# Changing a minibinder against an MmcQ/YjbR family protein

The target is an MmcQ/YjbR family DNA-binding protein from the Terrabacteria group.

Target sequence: MAVTLEDVRAVALAFPETVEAPSGYGFGPTWRTRNGMFAWQRTPTEADLTQLSEQGRSWPDGDAIAVRTDGLDEKAALLETFPGVFFTIPHFEGWSSVLVRLDAIDATHLGEVLTDSWLLKAPKRVAAAWLAAHPER

Starting binder: MLNEQEIMEIKRFAKVYEKYAKRRKKYGKKFSKLVKEAKKYVKKKDYEKALKILKELREIVKKFYRR

Backbone model:
Amino acid sequence: MAVTLEDVRAVALAFPETVEAPSGYGFGPTWRTRNGMFAWQRTPTEADLTQLSEQGRSWPDGDAIAVRTDGLDEKAALLETFPGVFFTIPHFEGWSSVLVRLDAIDATHLGEVLTDSWLLKAPKRVAAAWLAAHPER
Amino acid sequence: MLNEQEIMEIKRFAKVYEKYAKRRKKYGKKFSKLVKEAKKYVKKKDYEKALKILKELREIVKKFYRR
Repeated sequence: MAVTLEDVRAVALAFPETVEAPSGYGFGPTWRTRNGMFAWQRTPTEADLTQLSEQGRSWPDGDAIAVRTDGLDEKAALLETFPGVFFTIPHFEGWSSVLVRLDAIDATHLGEVLTDSWLLKAPKRVAAAWLAAHPER
Repeated sequence: MLNEQEIMEIKRFAKVYEKYAKRRKKYGKKFSKLVKEAKKYVKKKDYEKALKILKELREIVKKFYRR
């Protein structure tokens, strides 16, 4: 069963010290800690569509979010291992962030990528407490 | 023979899976053991043996999410 933006919202807002806010660019909801965004809805701009078309690609159907990765190596590994679930665009080149097709990811995988991204932006004491409470993740 | 790009990819996956083994207990002890072996072969620059192990690790990760 495909996950929805409401599923993303529910998972994200369950993390400590996390709030939802609108995008400054009009893409939709963002989810952030005091250290910044760790997940956000992303829709294509006209520039994105043009750049993808020049590569013979299109923006995938359905809703997409962006999440942060632990460096560019994890980004590349996700794209290689799960190319039907994760994608990137020229605008994201050099960023340790990857786009997620909500129609393609399962709920378990969504929880993992949101948790990993939140841990990157959570204050260290908050992240440590969360990890101590979830030893079997 | 493996080219430079393939070697870079091998090193990349070994680092990523090492982090997964530390942070994701759900993949189990077999995953952790194979990561240690892959890292050993990367250190020795035996990239063909490392790649064989990394392919096995990739299949474990894929099966976990089944999409």

Every structure and every change in binding here is predicted by a computational model rather than measured.

## The binder's tail and helices

Q: Is complex formation predicted to be favoured or disfavoured by Y65W in the starting binder?

A: Disfavoured. Tyr65, in the binder's C-terminal tail, rests against the target's Phe82, Thr108, His109 and Glu112. Tryptophan has the same neighbours, so the contacts alone do not explain the loss.

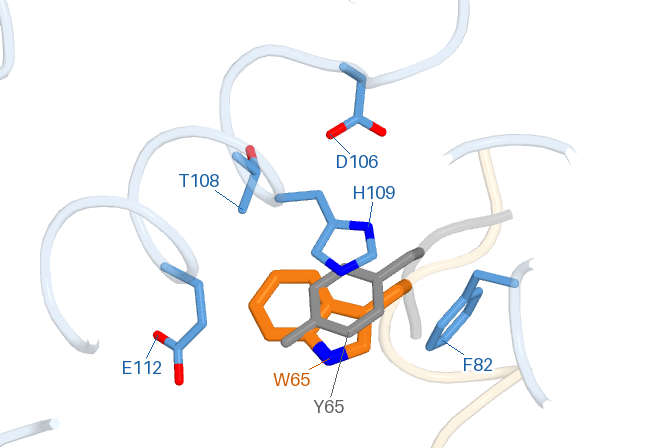
Y65W beside the target's Phe82, Thr108, His109 and Glu112, with the old side chain gray, the new one orange and target residues blue. Only one of the repeated predictions is pictured each time, with dashes for its possible hydrogen bonds; a bond that most other predictions lack is treated as absent in the text.

Q: Predicted gain, loss or no change from R12N with V61K?

A: A large loss. In helix 1, Asn12 still touches the target's Asp73 but lacks arginine's salt bridge to it and its contact with Ala76. In helix 3, Val61 lay against the target's Phe82, which Lys61 only grazes. Either the lost ion pair or a charge beside that nonpolar ring could be responsible.

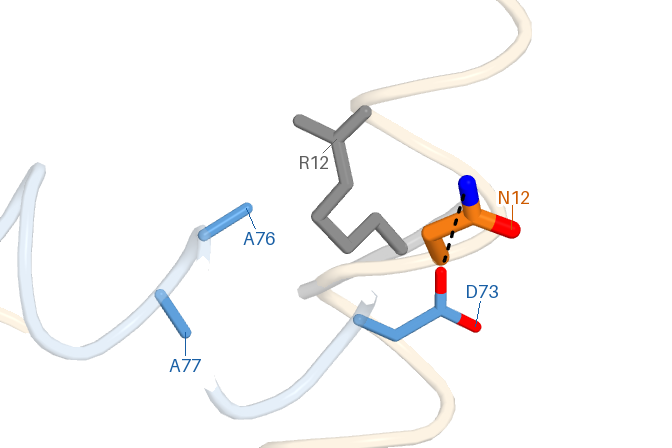
R12N with the target's Asp73, Ala76 and Ala77.

Q: Should we expect the R12Y, R67W mutant to bind worse than the best design so far?

A: Yes, far worse. Tyr12 covers the target's Asp73, Ala76 and Ala77 but cannot form a salt bridge. At the tail's tip, Trp67 keeps a hydrogen bond to the backbone of the target's Ala104 and adds contact with Val85. The missing charge at 12 is again a suspect, though not isolated.

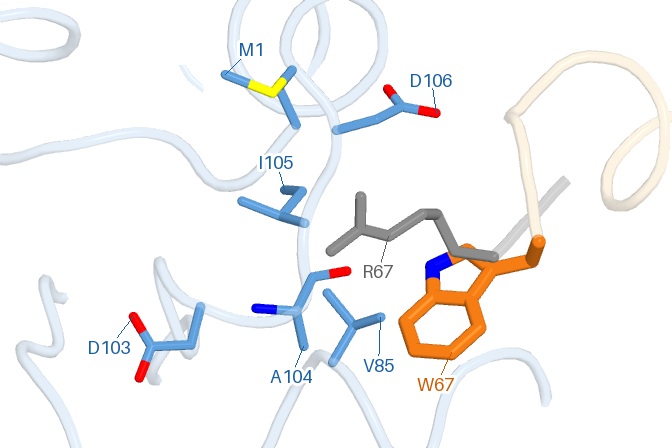
R67W with the target's Val85, Ala104 and neighbouring residues.

## The lysines and arginines along the interface

Q: Do R23H and K26R together favour or disfavour the modelled complex?

A: Neither; it fares about the same. At the end of helix 1, His23 gives up arginine's salt bridge to the target's Asp70 and a backbone hydrogen bond to Arg137. In the following loop, Arg26 also loses touch with Arg137 but keeps the salt bridge to the target's Glu112. The lost links may matter little, or the changes may offset each other.

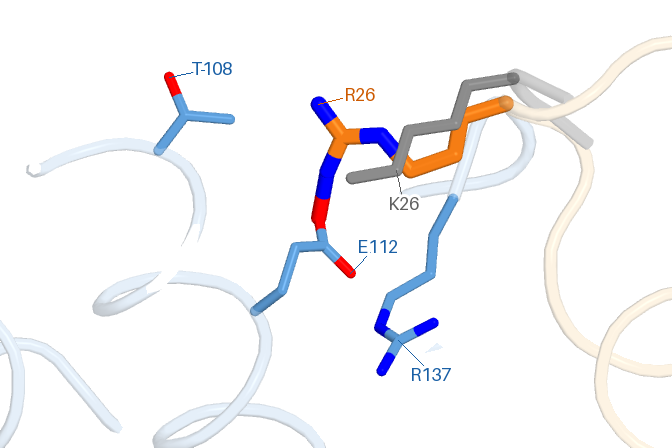
K26R with the target's Thr108, Glu112 and Arg137.

Q: Does K62F bring a predicted gain, a loss or no change?

A: A loss. Lys62 in helix 3 leans on the target's Thr81, whereas phenylalanine meets Phe82 instead. Pairing aromatic rings sounds attractive, but it apparently does not repay the lost Thr81 contact, or the lost positive charge near an acidic target.

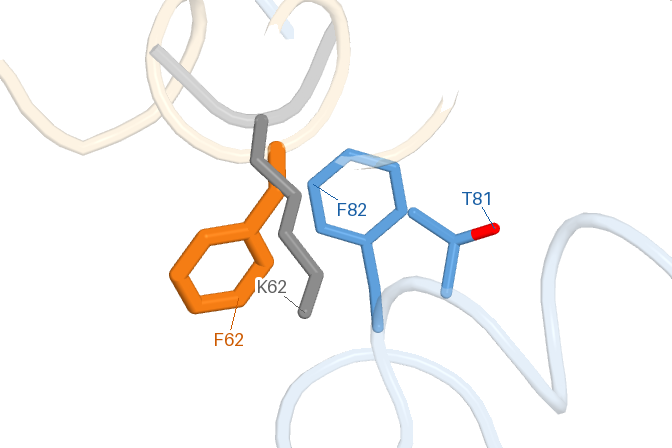
K62F with the target's Thr81 and Phe82.

Q: Is the K19E mutant expected to bind worse than the best design so far?

A: No, about the same. Lys19 in helix 1 forms a salt bridge with the target's Asp70, and glutamate puts a like charge there instead. Tolerating that reversal suggests the pair contributes little, as is common for salt bridges exposed to water.

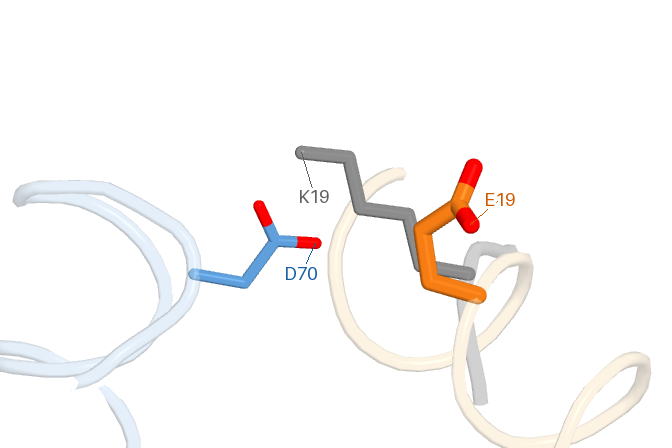
K19E with the target's Asp70.

## The aromatic face of helix 1

Q: Is the predicted complex favoured or disfavoured by Y20R with R58K?

A: Strongly disfavoured. Tyr20 lies against the target's Glu74 and hydrogen-bonds to it, while Arg20 pairs instead with Glu112 and Asp116. In helix 3, Lys58 only brushes the target's Thr81, where arginine made firm contact. The new salt bridges seemingly cannot make up for what the two changes remove.

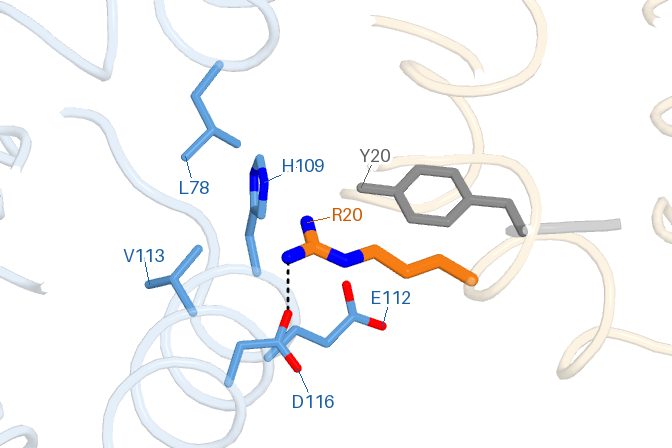
Y20R, with the old binder laid onto the new pose, near the target's Leu78, His109, Glu112 and Asp116.

Q: Gain, loss or no change in predicted binding from F13Y with R67W?

A: Loss. Tyr13 keeps phenylalanine's contacts with the target's Ala77 and Glu80 and adds a hydrogen bond to Glu80. Trp67 touches the target's Val85 but this time loses Ala104 altogether. The tail may be the cause, though the two changes cannot be separated.

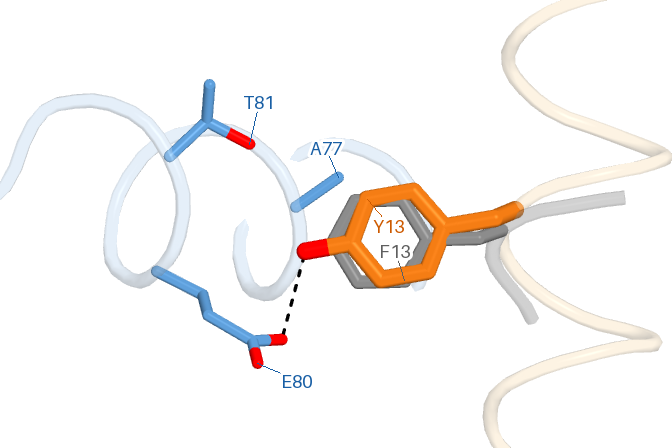
F13Y with the target's Ala77, Glu80 and Thr81.

Q: Would the Y20W mutant be predicted to bind worse than the best design so far?

A: No, it should bind better, and Y20W is carried forward. Tryptophan keeps a hydrogen bond to the target's Glu74 and reaches Ala77, Leu78 and Phe82. The likely benefit is that its larger ring covers this nonpolar patch while still offering a donor. The binder's Tyr17 also gains a hydrogen bond to the target's Thr81, although Lys62 loses contact there.

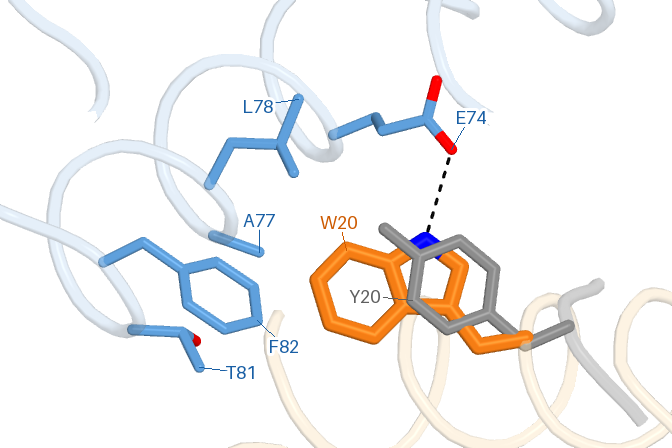
Y20W with the target's Glu74, Ala77, Leu78, Thr81 and Phe82.

## The loops and the target's acidic patches

Q: With Trp20 in place, does Y65F favour or disfavour the predicted complex?

A: It strongly disfavours it. In the best design so far, Tyr65 hydrogen-bonds to the target's Glu112. Phenylalanine stays among the same neighbours but has no hydroxyl for that bond. The binder's Trp20 also loses the target's Ala77 and Phe82, so the effect appears to spread beyond the tail.

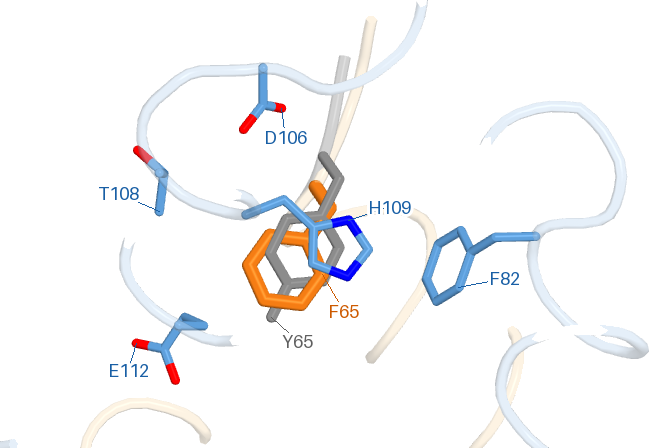
Y65F with the target's Phe82, Thr108, His109 and Glu112.

Q: Is a gain, a loss or no change predicted for R24E with R66K?

A: A large loss. Arg24, in the loop after helix 1, forms salt bridges with the target's Glu112 and Asp116. Glu24 pairs with the target's Arg137 but brings a like charge close to Glu112. In the tail, Lys66 loses a backbone hydrogen bond to the target's Asp106. The charge reversal seems the likelier cause.

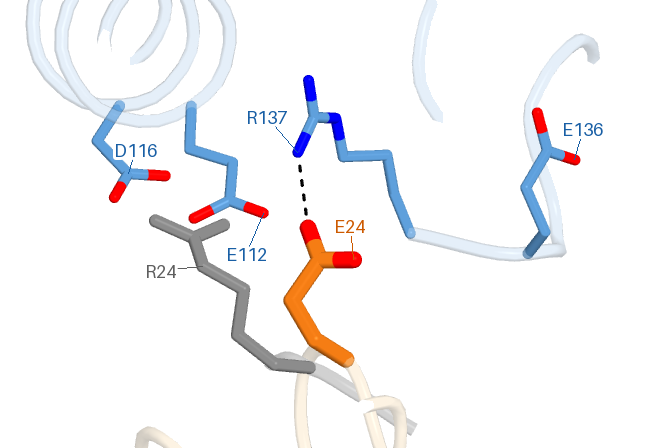
R24E with the target's Glu112, Asp116, Glu136 and Arg137.

Q: Should the K19M, R58M mutant bind worse than the best design so far, according to the model?

A: No, better, and both changes are carried forward. Met19 trades the salt bridge with the target's Asp70 for close contact with Asp70 and Glu74, while the binder's Arg23 picks up the Asp70 pairing. Met58 gives up a salt bridge that arginine was making with the target's Glu80 but stays against Thr81. Flexible, uncharged side chains may fit these spots better, though neither change can take the credit alone.

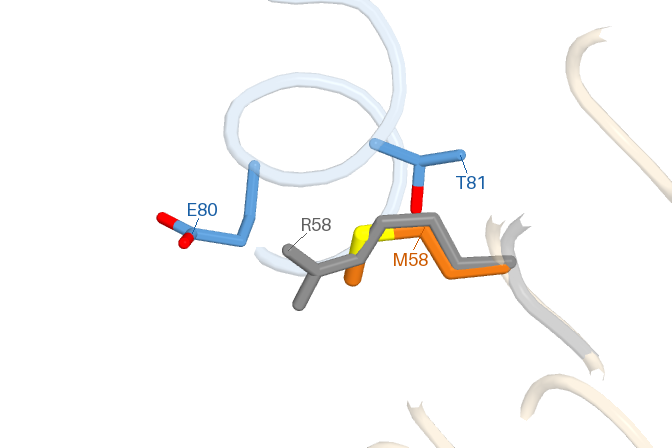
R58M with the target's Glu80 and Thr81.

## Around the target's Phe82 and Glu112

Q: With both methionines present, is complex formation predicted to be favoured or disfavoured by Y65F?

A: Strongly disfavoured. The hydrogen bond to the target's Glu112 goes again, and the binder's Arg67 loses its hold on the target's Asp103 and Ala104. The hydroxyl may help position the whole tail.

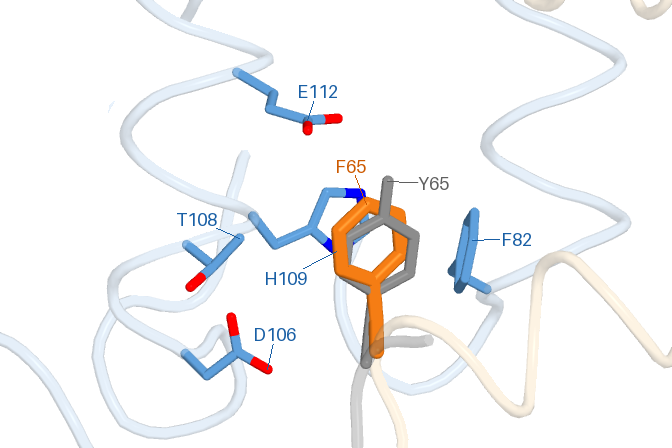
Y65F with the target's Phe82, Asp106, His109 and Glu112.

Q: Predicted gain, loss or no change from R24Y with Y65F?

A: A large loss. Tyr24 makes no lasting contact where arginine paired with the target's Glu112 and Asp116, and Phe65 only skims Phe82. The binder's Lys26 loses its Glu112 salt bridge too. Since Y65F alone is already costly, the share due to R24Y is unclear.

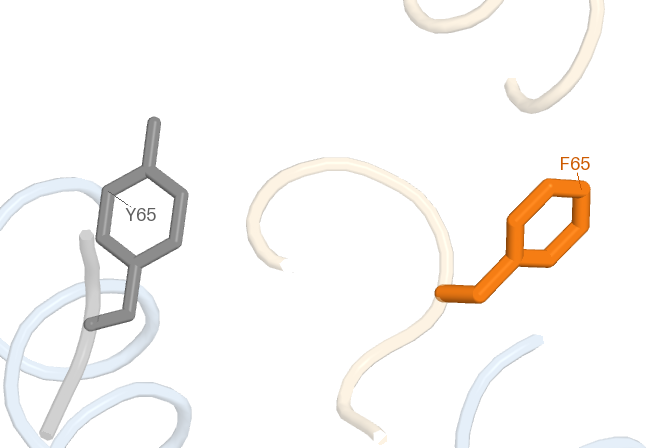
Y65F, with the old binder laid onto the new pose and no target residue close enough to draw.

Q: Do we expect the Y65F, R66G mutant to bind worse than the best design so far?

A: Yes, much worse. Phe65 again cannot hydrogen-bond to the target's Glu112, and Gly66 loses arginine's faint contact with Asp106. The binder's Trp20 also slips off the target's Phe82. Glycine may loosen the tail, but Y65F could account for the result by itself.

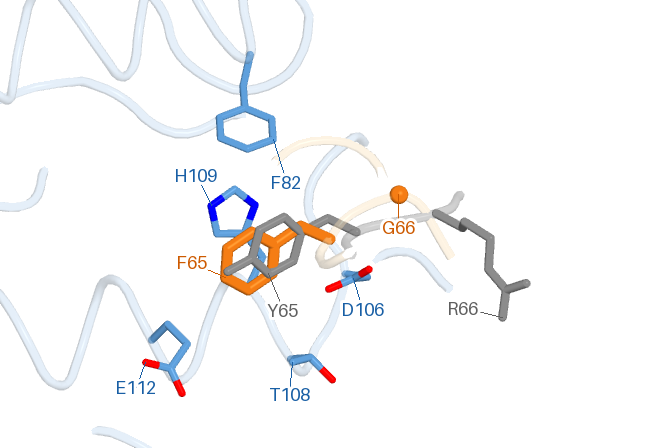
Y65F and R66G with the target's Phe82, Asp106, His109 and Glu112.

Q: Is the modelled complex favoured or disfavoured by F13L with Y65F?

A: Disfavoured, though less sharply than by Y65F alone. The smaller Leu13 keeps the target's Ala77 but loses Glu80, which the binder's Met58 now touches. Phe65 still lacks the bond to the target's Glu112. The contacts do not clearly explain the milder loss.

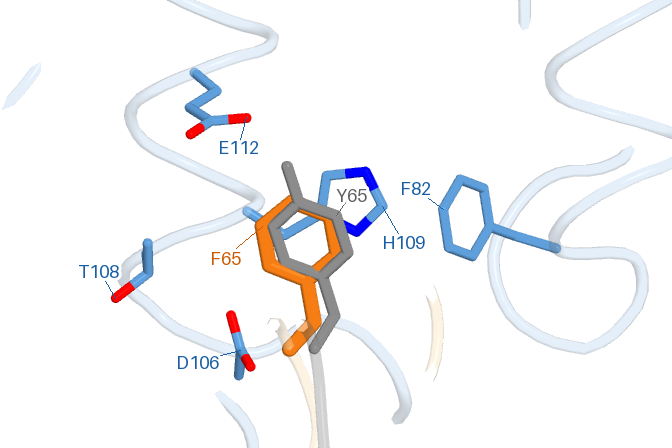
Y65F with the target's Phe82, Thr108, His109 and Glu112.

Q: Does the model give a gain, a loss or no change for V61L with Y65F?

A: Essentially no change. Leu61 reaches the target's Thr81 as well as Phe82, and the binder's Tyr27 now hydrogen-bonds to the target's Glu112, as Tyr65 did. Since Y65F alone is a large loss, V61L appears to compensate, perhaps through fuller packing and this substitute bond. Neither change is kept.

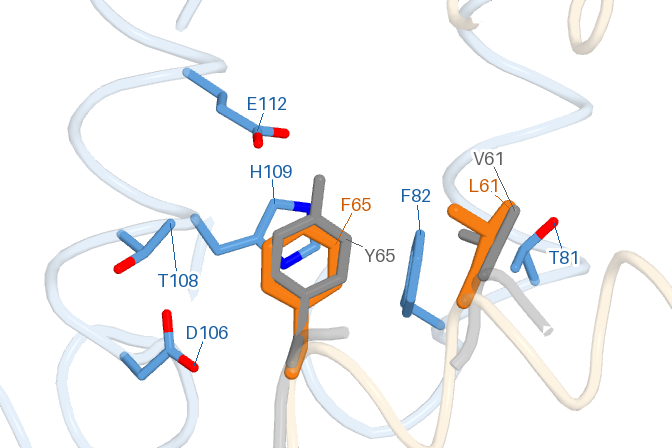
V61L and Y65F with the target's Thr81, Phe82, His109 and Glu112.

Q: Is the R12K, Y65E mutant predicted to bind worse than the best design so far?

A: Yes, far worse. Lys12 remains positive and touches the target's Asp73, yet loses the salt bridge and the Ala76 contact. Glu65 still meets the target's Phe82 and His109 but sets a negative charge beside Glu112. Both changes plausibly hurt.

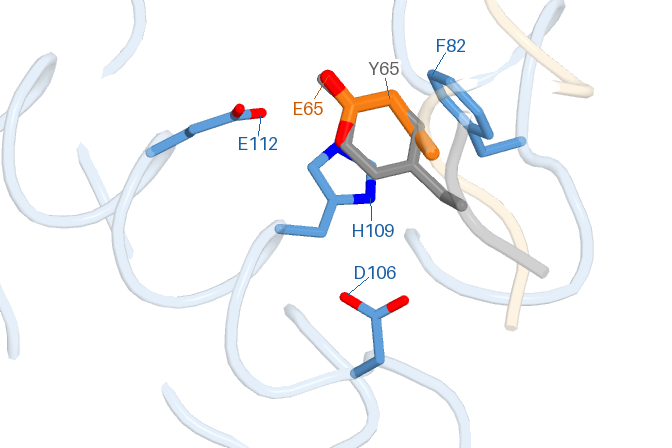
Y65E with the target's Phe82, Asp106, His109 and Glu112.

## What this target wants from a binder

The best design overall carries K19M, Y20W and R58M. It is predicted to bind better than the starting binder, with a confidently modelled interface.

Final binder: MLNEQEIMEIKRFAKVYEMWAKRRKKYGKKFSKLVKEAKKYVKKKDYEKALKILKELMEIVKKFYRR

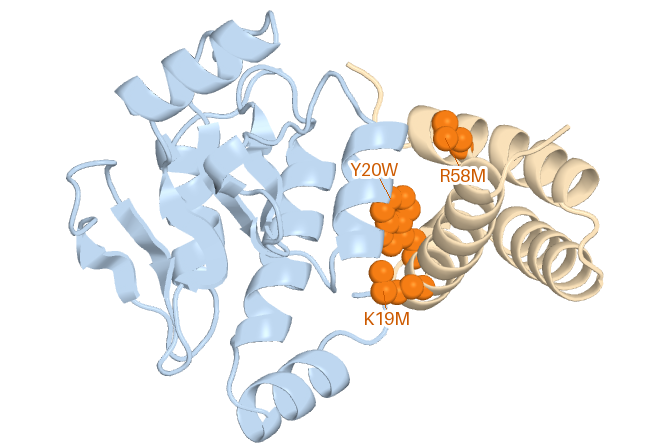
The whole final complex, with the target pale blue, the binder pale orange and the side chains that differ from the start as orange spheres.

The predictions favour nonpolar cover over the target's Ala77, Leu78, Thr81 and Phe82, with polar partners for the surrounding acids. The clearest single gain is the binder's Trp20, which covers much of that patch and hydrogen-bonds to the target's Glu74. Phe13 and a nonpolar residue at 61 flank it, and methionines at 19 and 58 are favoured as a pair.

At binder position 65, the predictions favour tyrosine, whose ring meets the target's Phe82 and His109 while its hydroxyl binds Glu112. Phenylalanine breaks even only alongside Leu61. They also support keeping the binder's Arg12 against the target's Asp73, Arg24 against Glu112 and Asp116, and Arg67 against the backbone near Ala104, although each of these was changed only together with another residue.

The predictions argue against acidic side chains facing the target's Glu112, a charge at binder position 20 or 61, tryptophan at 65 and phenylalanine at 62. Not every salt bridge needs preserving: the one made by the binder's Lys19 appears dispensable.